# Side-chain changes in a minibinder against an archaeal molybdopterin synthase sulfur carrier subunit

The binder covers a largely hydrophobic face of the β-sheet of an archaeal molybdopterin synthase sulfur carrier subunit. Around this face lie a helix with polar and charged side chains, an arginine-bearing loop and the C-terminal tail. The 92-residue binder meets this surface with its first two helices and the loop between them.

Target sequence: MNILIKYFAHYREKTGKKEEYVEGDFKTVGELVAYLEENYKIGTESLMIAVNRRVVTEEKHLSQGDEVAIFPPVSGG

Starting binder sequence: MSPDARRAQARLVNLADDAAYLRGILRDPGMEKSAANLEKTRRAARRFRQRFDAAWRSVPPGEISGRMRAARAKFYRIFNLIMRDLAEFAAQ

A model of the two together, with the target as the first chain:
């Protein structure tokens, strides 16, 4: 599936991107976040996550074409 | 403008847009106004302000542009609206 990821504040600097499409087989937000942590070495503790502009937990299931906004945790920076 | 000023301007404009996006989430009818979600939103907004203030301070002397000033006006207007919304929702 293809997911649009939007990066905010220091995540934009860490990834070098405002947004990107990620192709993969992600069941949940948690699996997507783990992929991002591995690829960008980002911190994920106390992360605020929105799917299609609604705040969710890491257990939220992803669908083709979902927009995932990942807001940096309160620590760091 | 210098490369440093150009980078600072991009950060300021982006953070103002970040604040607008965050307020959109807060005001979405489907957003659950739980204490946990309101606190996450508050922390995100305050982090954006911290980043904005740092970027503003990084602008080289004499290189503040009109676009930077517009971003600052937008950012603080939206930030204040977010904080007002959060206080209102918490009182419900």
């Amino acid at each position: 599936m293809n997911i649009l990821i939007k990066y905010f504040a220091h995540y934009r600097e860490k990834t070098g991107k405002k947004e990107e499409y990620v192709e993969g087989d992600f069941k949940t937000v948690g699996e997507l976040v783990a992929y991002l942590e591995e690829n960008y070495k980002i911190g994920t503790e106390s992360l605020m996550i929105a799917v299609n502009r609604r705040v969710v937990t890491e257990e939220k299931h992803l669908s083709q074409g979902d927009e995932v906004a990942i807001f940096p945790p309160v620590s760091g920076g | 403008m210098s490369p440093d000023a150009r980078r600072a301007q991009a950060r300021l404009v982006n953070l103002a847009d970040d604040a607008a996006y965050l307020r959109g989430i807060l005001r979405d009818p489907g957003m659950e106004k739980s204490a946990a979600n309101l606190e996450k939103t508050r922390r995100a907004a305050r982090r954006f302000r911290q980043r904005f203030d740092a970027a503003w301070r990084s602008v080289p002397p004499g290189e503040i542009s009109g676009r930077m000033r517009a971003a600052r006006a937008k950012f603080y207007r939206i930030f204040n609206l977010i904080m007002r919304d959060l206080a209102e929702f918490a009182a419900q």

All structures and outcomes here are computational predictions, not laboratory measurements. The variants form a ranked series in which each is compared with the template, meaning the best design up to that round.

## Round 1: T41I

Thr41, in binder helix 2, only grazes target Met48. With isoleucine there, the design is expected to be a much stronger binder and becomes the template. Ile41 is also in only marginal contact with Met48, so the contacts do not explain the gain. A nonpolar side chain may better suit these hydrophobic surroundings.

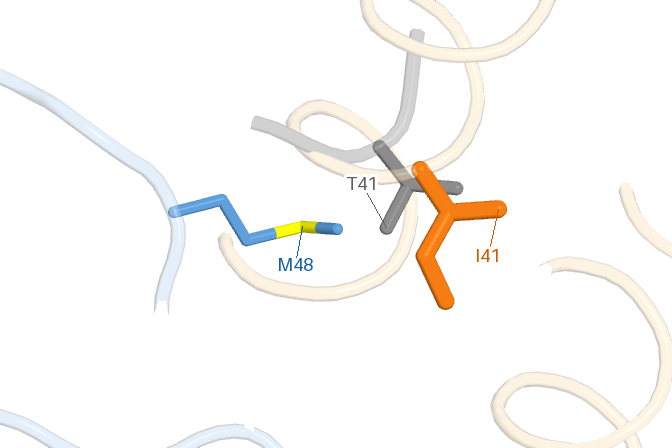
T41I beside target Met48, with the old side chain in gray, the new one in orange and the target in blue. The close-ups each come from a single predicted structure, whose polar contacts are dashed; only those that persist from model to model count as bonds in the text.

## Round 2: A44G

Ala44 of binder helix 2 lightly touches target Met48 and Val74. Removing its methyl group is computed to be highly unfavorable, and the template stands. Gly44 makes no lasting contact, and although binder Ile41 now rests on target Met48, binder Met31 and Phe48 lose target Val55 and Ala9, respectively. Glycine may leave a gap that shifts the helix.

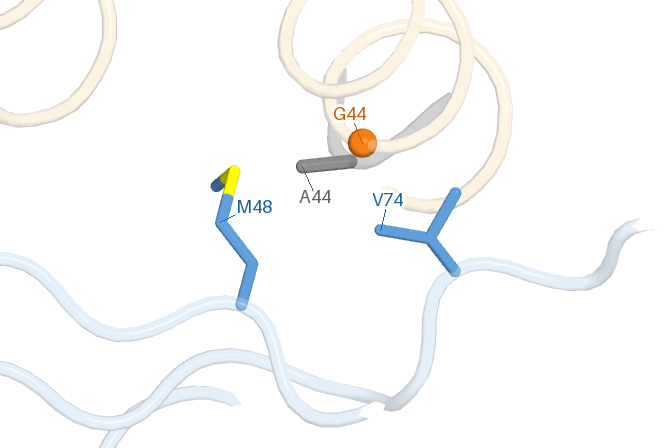
A44G with target Met48 and Val74.

## Round 3: N37S

Asn37, early in binder helix 2, lies against target Val55. The serine variant is expected to be a much weaker binder and is set aside. Ser37 has no stable partner, binder Met31 leaves Val55, and hydrogen bonds to target Ala9 and His10 disappear, while contacts form with target Met48 and Glu13. Serine is probably too short to support this end of the interface.

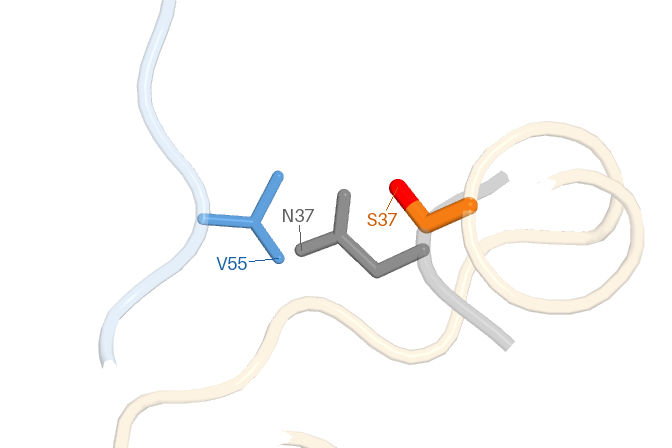
N37S with target Val55.

## Round 4: R51E

Arg51 in binder helix 2 leans on target His10 and hydrogen-bonds to it. The charge reversal is computed to be highly favorable and is carried forward. Glu51 hydrogen-bonds to both the side chain and backbone of His10 and contacts target Ala9, as does binder Leu15. A carboxylate likely suits the exposed backbone amide at the start of the target helix, despite the nearby negative charge of target Glu13.

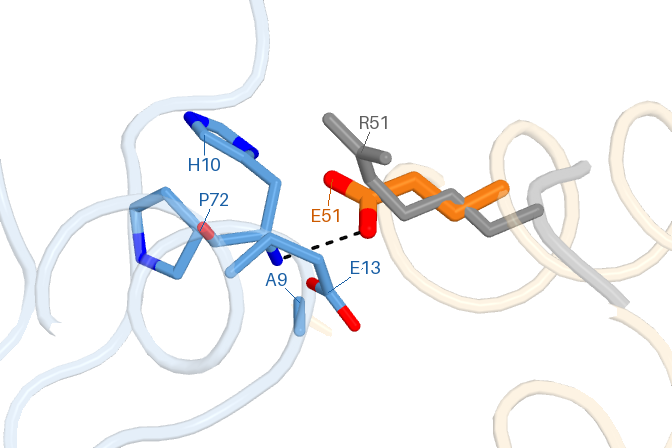
R51E with target Ala9, His10, Glu13 and Pro72.

## Round 5: I25R

Ile25 of binder helix 1 sits among target Ala50, Arg53 and Phe71. Arginine here is expected to give a far weaker binder, so isoleucine stays. No reliable binding arrangement is predicted, plausibly because a long, positive side chain fits poorly in a hydrophobic site bordered by another arginine.

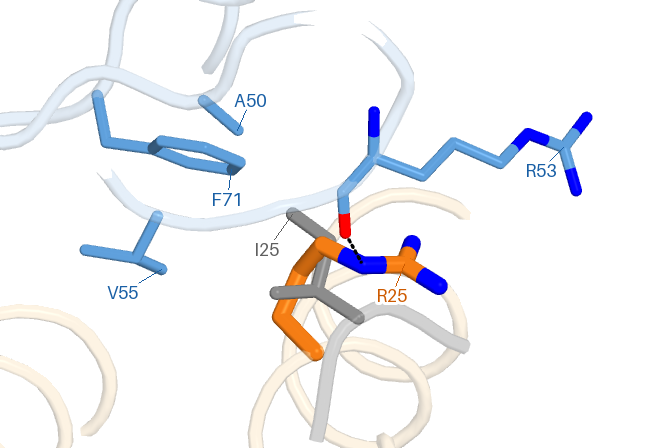
I25R with target Ala50, Arg53, Val55 and Phe71.

## Round 6: R47G

In the template, Arg47 of binder helix 2 hydrogen-bonds to target His10 and rests on target Val74. Glycine is computed to be favorable and enters the template. It scarcely reaches Val74, but binder Gln50 gains a hydrogen bond to the backbone of target Ser75. Removing the long side chain may let the target's tail settle against the helix.

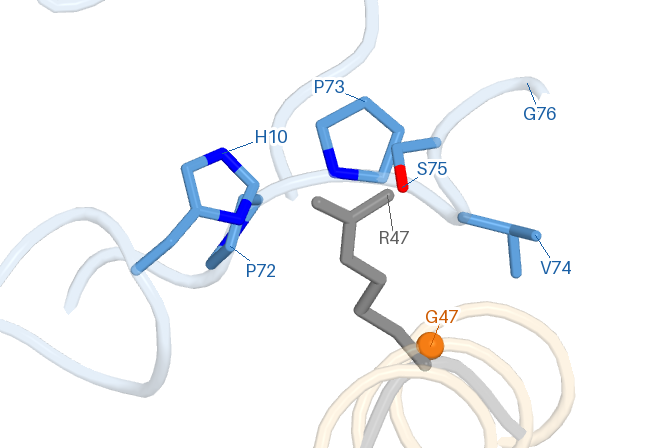
R47G with target His10 and the tail from Pro72 to Gly76.

## Round 7: D28N, R46L and F48L

Asp28 in the binder loop forms a salt bridge with target Arg54. In binder helix 2, Arg46 brushes target Val74, and Phe48 contacts target Phe8, Ala9 and Phe71. The combined variant is expected to be a stronger binder, and all three changes are kept.

Asn28 hydrogen-bonds to the backbone of target Arg53, Leu46 packs against Val74, and Leu48 retains only Phe71. Binder Leu22 regains its starting contacts with target Met48 and Phe71, as binder Ile25 does with target Ala50. Closer hydrophobic packing may be responsible, though no single change can be credited.

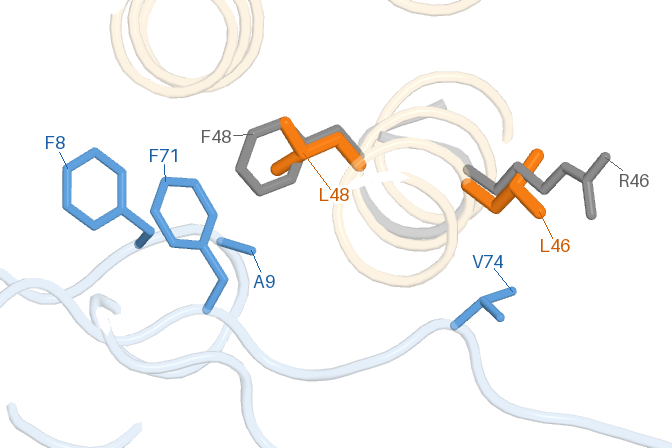
F48L and R46L with target Phe8, Ala9, Phe71 and Val74.

## Round 8: D4E

Asp4, near the start of binder helix 1, has no consistent contact with the target. Glutamate is computed to be about neutral and is not adopted. It makes no steady contact either and keeps the same charge, which probably explains the result.

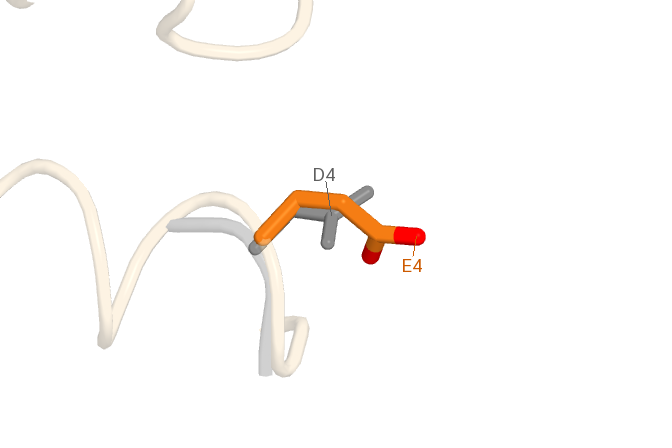
D4E, with no target residue near enough to be drawn.

## Round 9: R11E, K40S and I41V

Arg11 of binder helix 1 now only skims target Glu13, while Lys40 and Ile41 of helix 2 lie on target Met48 and Val55, respectively. The variant is expected to bind about as well as the template, which is retained. Glu11 puts a like charge near Glu13, although binder Glu51 is no longer close to that residue. Ser40 and Val41 each touch Met48 and Val55 faintly. The changes may be individually mild or may offset one another.

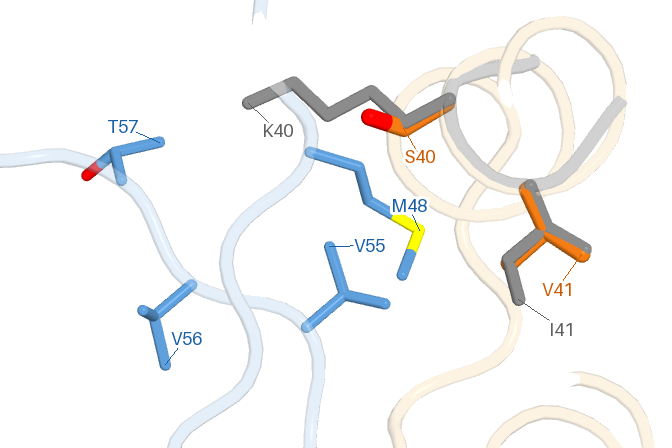
K40S and I41V with target Met48, Val55, Val56 and Thr57.

## Round 10: G30P

Gly30 in the binder loop hydrogen-bonds through its backbone to target Arg54. Proline leaves predicted binding essentially unchanged, and the template keeps glycine. Pro30 packs against Arg54 instead, perhaps an even exchange.

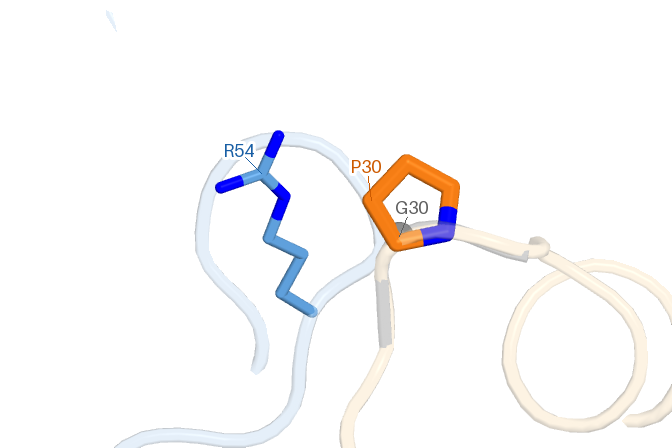
G30P with target Arg54.

## Round 11: A10E

Ala10 of binder helix 1 has no regular partner on the target. Adding a negative charge is computed to be neither favorable nor unfavorable, so the template remains. Glu10 also stays clear of the target and presumably faces solvent. Binder Gln50 loses its contact with target Val74 at no evident cost.

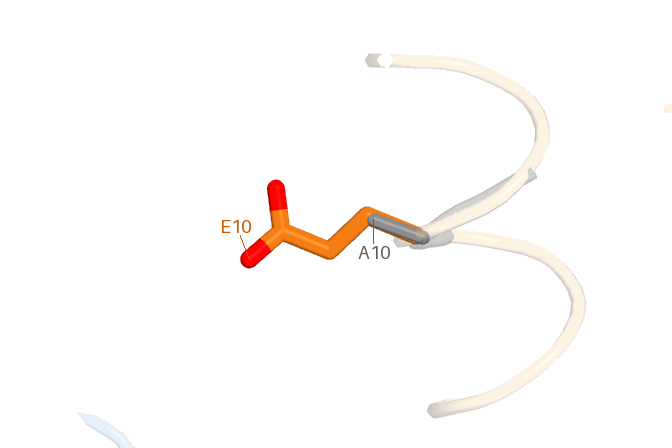
A10E, with no target residue within drawing range.

## Round 12: A44V

Binder Ala44 now nestles against target Met48 and Phe71. The valine variant is expected to be a comparable binder and is not carried forward. Val44 keeps both partners, but binder Leu22, Leu48 and Gln50 lose target Met48, Phe71 and Val74, respectively. The extra bulk seems to fit at the expense of neighboring contacts.

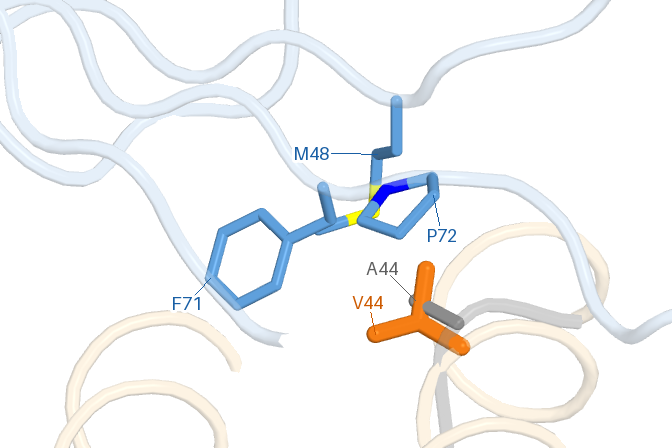
A44V with target Met48, Phe71 and Pro72.

## Round 13: L46I

Leu46 in binder helix 2 lies against target Val74. Its isomer is computed to make little difference, and leucine stays. Ile46 still covers Val74, although that residue loses a backbone hydrogen bond with binder Arg43 and its contact with binder Gln50. Either aliphatic side chain appears adequate.

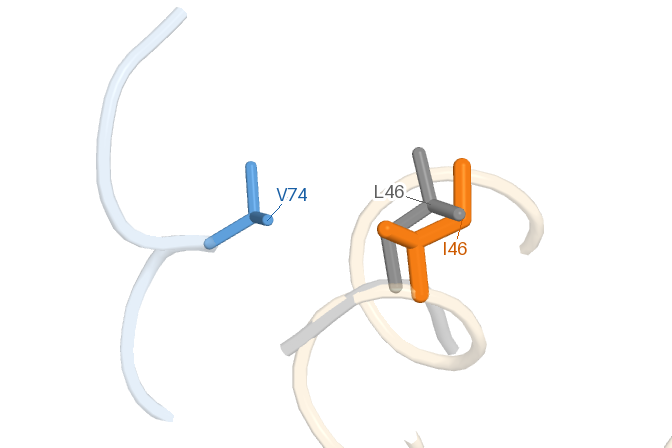
L46I with target Val74.

## Round 14: K40L

Lys40 of binder helix 2 rests on target Met48. With leucine, binding is expected to be similar, leaving the template unchanged. Leu40 makes the same contact, which suggests that the lysine's charge matters little.

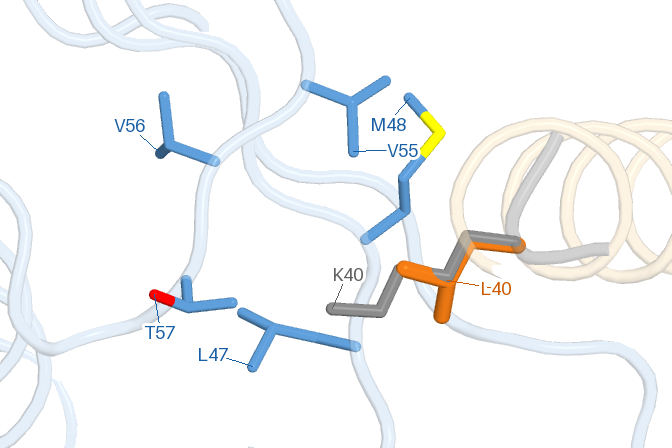
K40L with target Leu47, Met48, Val55, Val56 and Thr57.

## Round 15: N14Y, I41W and L48V

Asn14 of binder helix 1 contacts target Arg12 and hydrogen-bonds to target Lys18. Binder Ile41 and Leu48 meet target Val55 and Phe71, respectively. Together the changes are computed to be unfavorable, and none is kept.

Tyr14 retains Arg12 but loses the hydrogen bond, Trp41 spans target Met48 and Val55, and Val48 has no steady contact. The binder loop also trades contacts with target Arg53 and Arg54 for new ones with Val55 and Val56. Any of these losses could contribute.

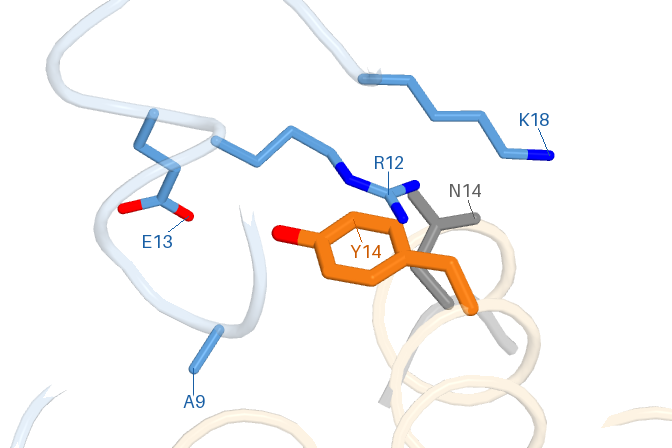
N14Y with target Ala9, Arg12, Glu13 and Lys18.

## Round 16: D18V, L22F and E51A

Asp18 of binder helix 1 touches target Phe8, hydrogen-bonds to the backbone of target Ala9 and forms a salt bridge with target Arg12. Binder Leu22 lies on target Met48 and Phe71, and binder Glu51 engages target Ala9 and His10. This variant is expected to be a much weaker binder and is dropped. The complex cannot be modelled with confidence. Loss of both carboxylates and crowding by phenylalanine are plausible causes that cannot be separated here.

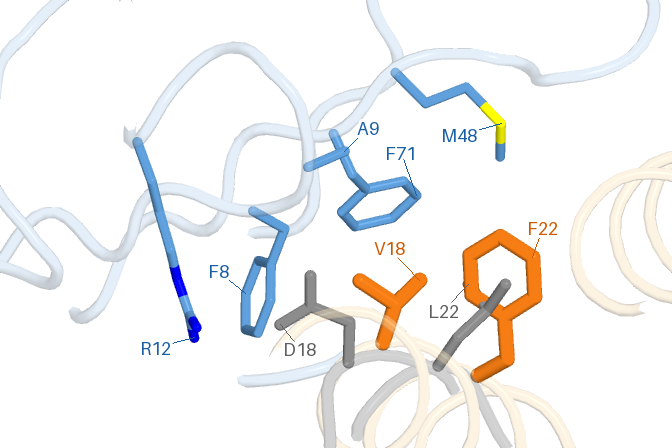
D18V and L22F with target Phe8, Ala9, Arg12, Met48 and Phe71.

## Round 17: L22S

Leu22, in binder helix 1, covers target Met48 and Phe71 on the sheet. Serine is computed to be highly unfavorable, and the template stands. The binder has no dependable predicted placement, probably because a small polar side chain leaves the hydrophobic center unfilled.

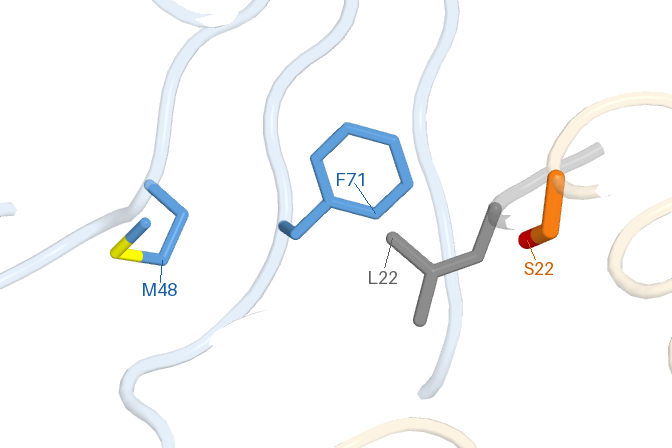
L22S with target Met48 and Phe71.

## The final design

The best design is the template from round 7, carrying D28N, T41I, R46L, R47G, F48L and R51E. Its interface is predicted with confidence, and it is expected to be a much stronger binder than the start.

Final binder sequence: MSPDARRAQARLVNLADDAAYLRGILRNPGMEKSAANLEKIRRAALGLRQEFDAAWRSVPPGEISGRMRAARAKFYRIFNLIMRDLAEFAAQ

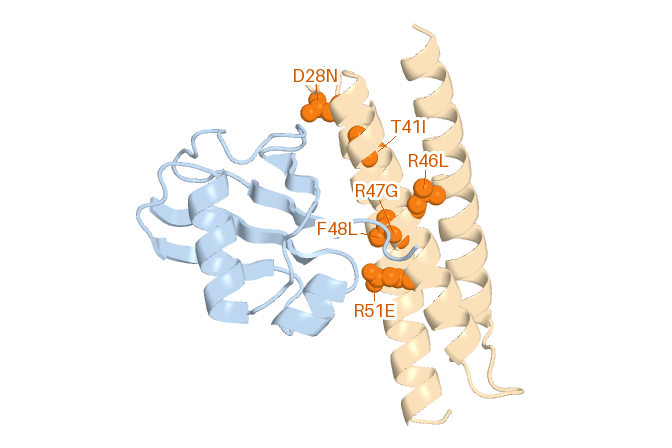
The final complex, with the target in pale blue, the binder in pale orange and side chains that differ from the start as orange spheres.

## What this target wants from a binder

The predictions favor a hydrophobic center over the target's sheet. Binder Leu22 and Ile25 cover target Met48, Ala50 and Phe71, supported by alanine or valine at binder position 44 and by Leu48. Binder Tyr21, never varied, lies across the sheet and hydrogen-bonds to target Glu67. Near target Val55, the predictions prefer isoleucine to threonine at binder position 41 and asparagine to serine at 37.

At the rim, they favor polar groups that reach the target's backbone, most clearly binder Glu51 at target His10. Binder Asp18 and Asn28 make such bonds too, but were changed only in combinations. Along the target's tail, the favored design has glycine at position 47, an aliphatic residue at 46 and a hydrogen-bonding Gln50. Binder positions 4, 10, 30 and 40 tolerate the replacements tried.

The predictions argue against serine at binder position 22, arginine at 25, and trimming the side chain at 37 or 44. They also disfavor the combinations that replace the hydrogen-bonding Asn14, or Asp18 and Glu51, while adding aromatic bulk to the interface.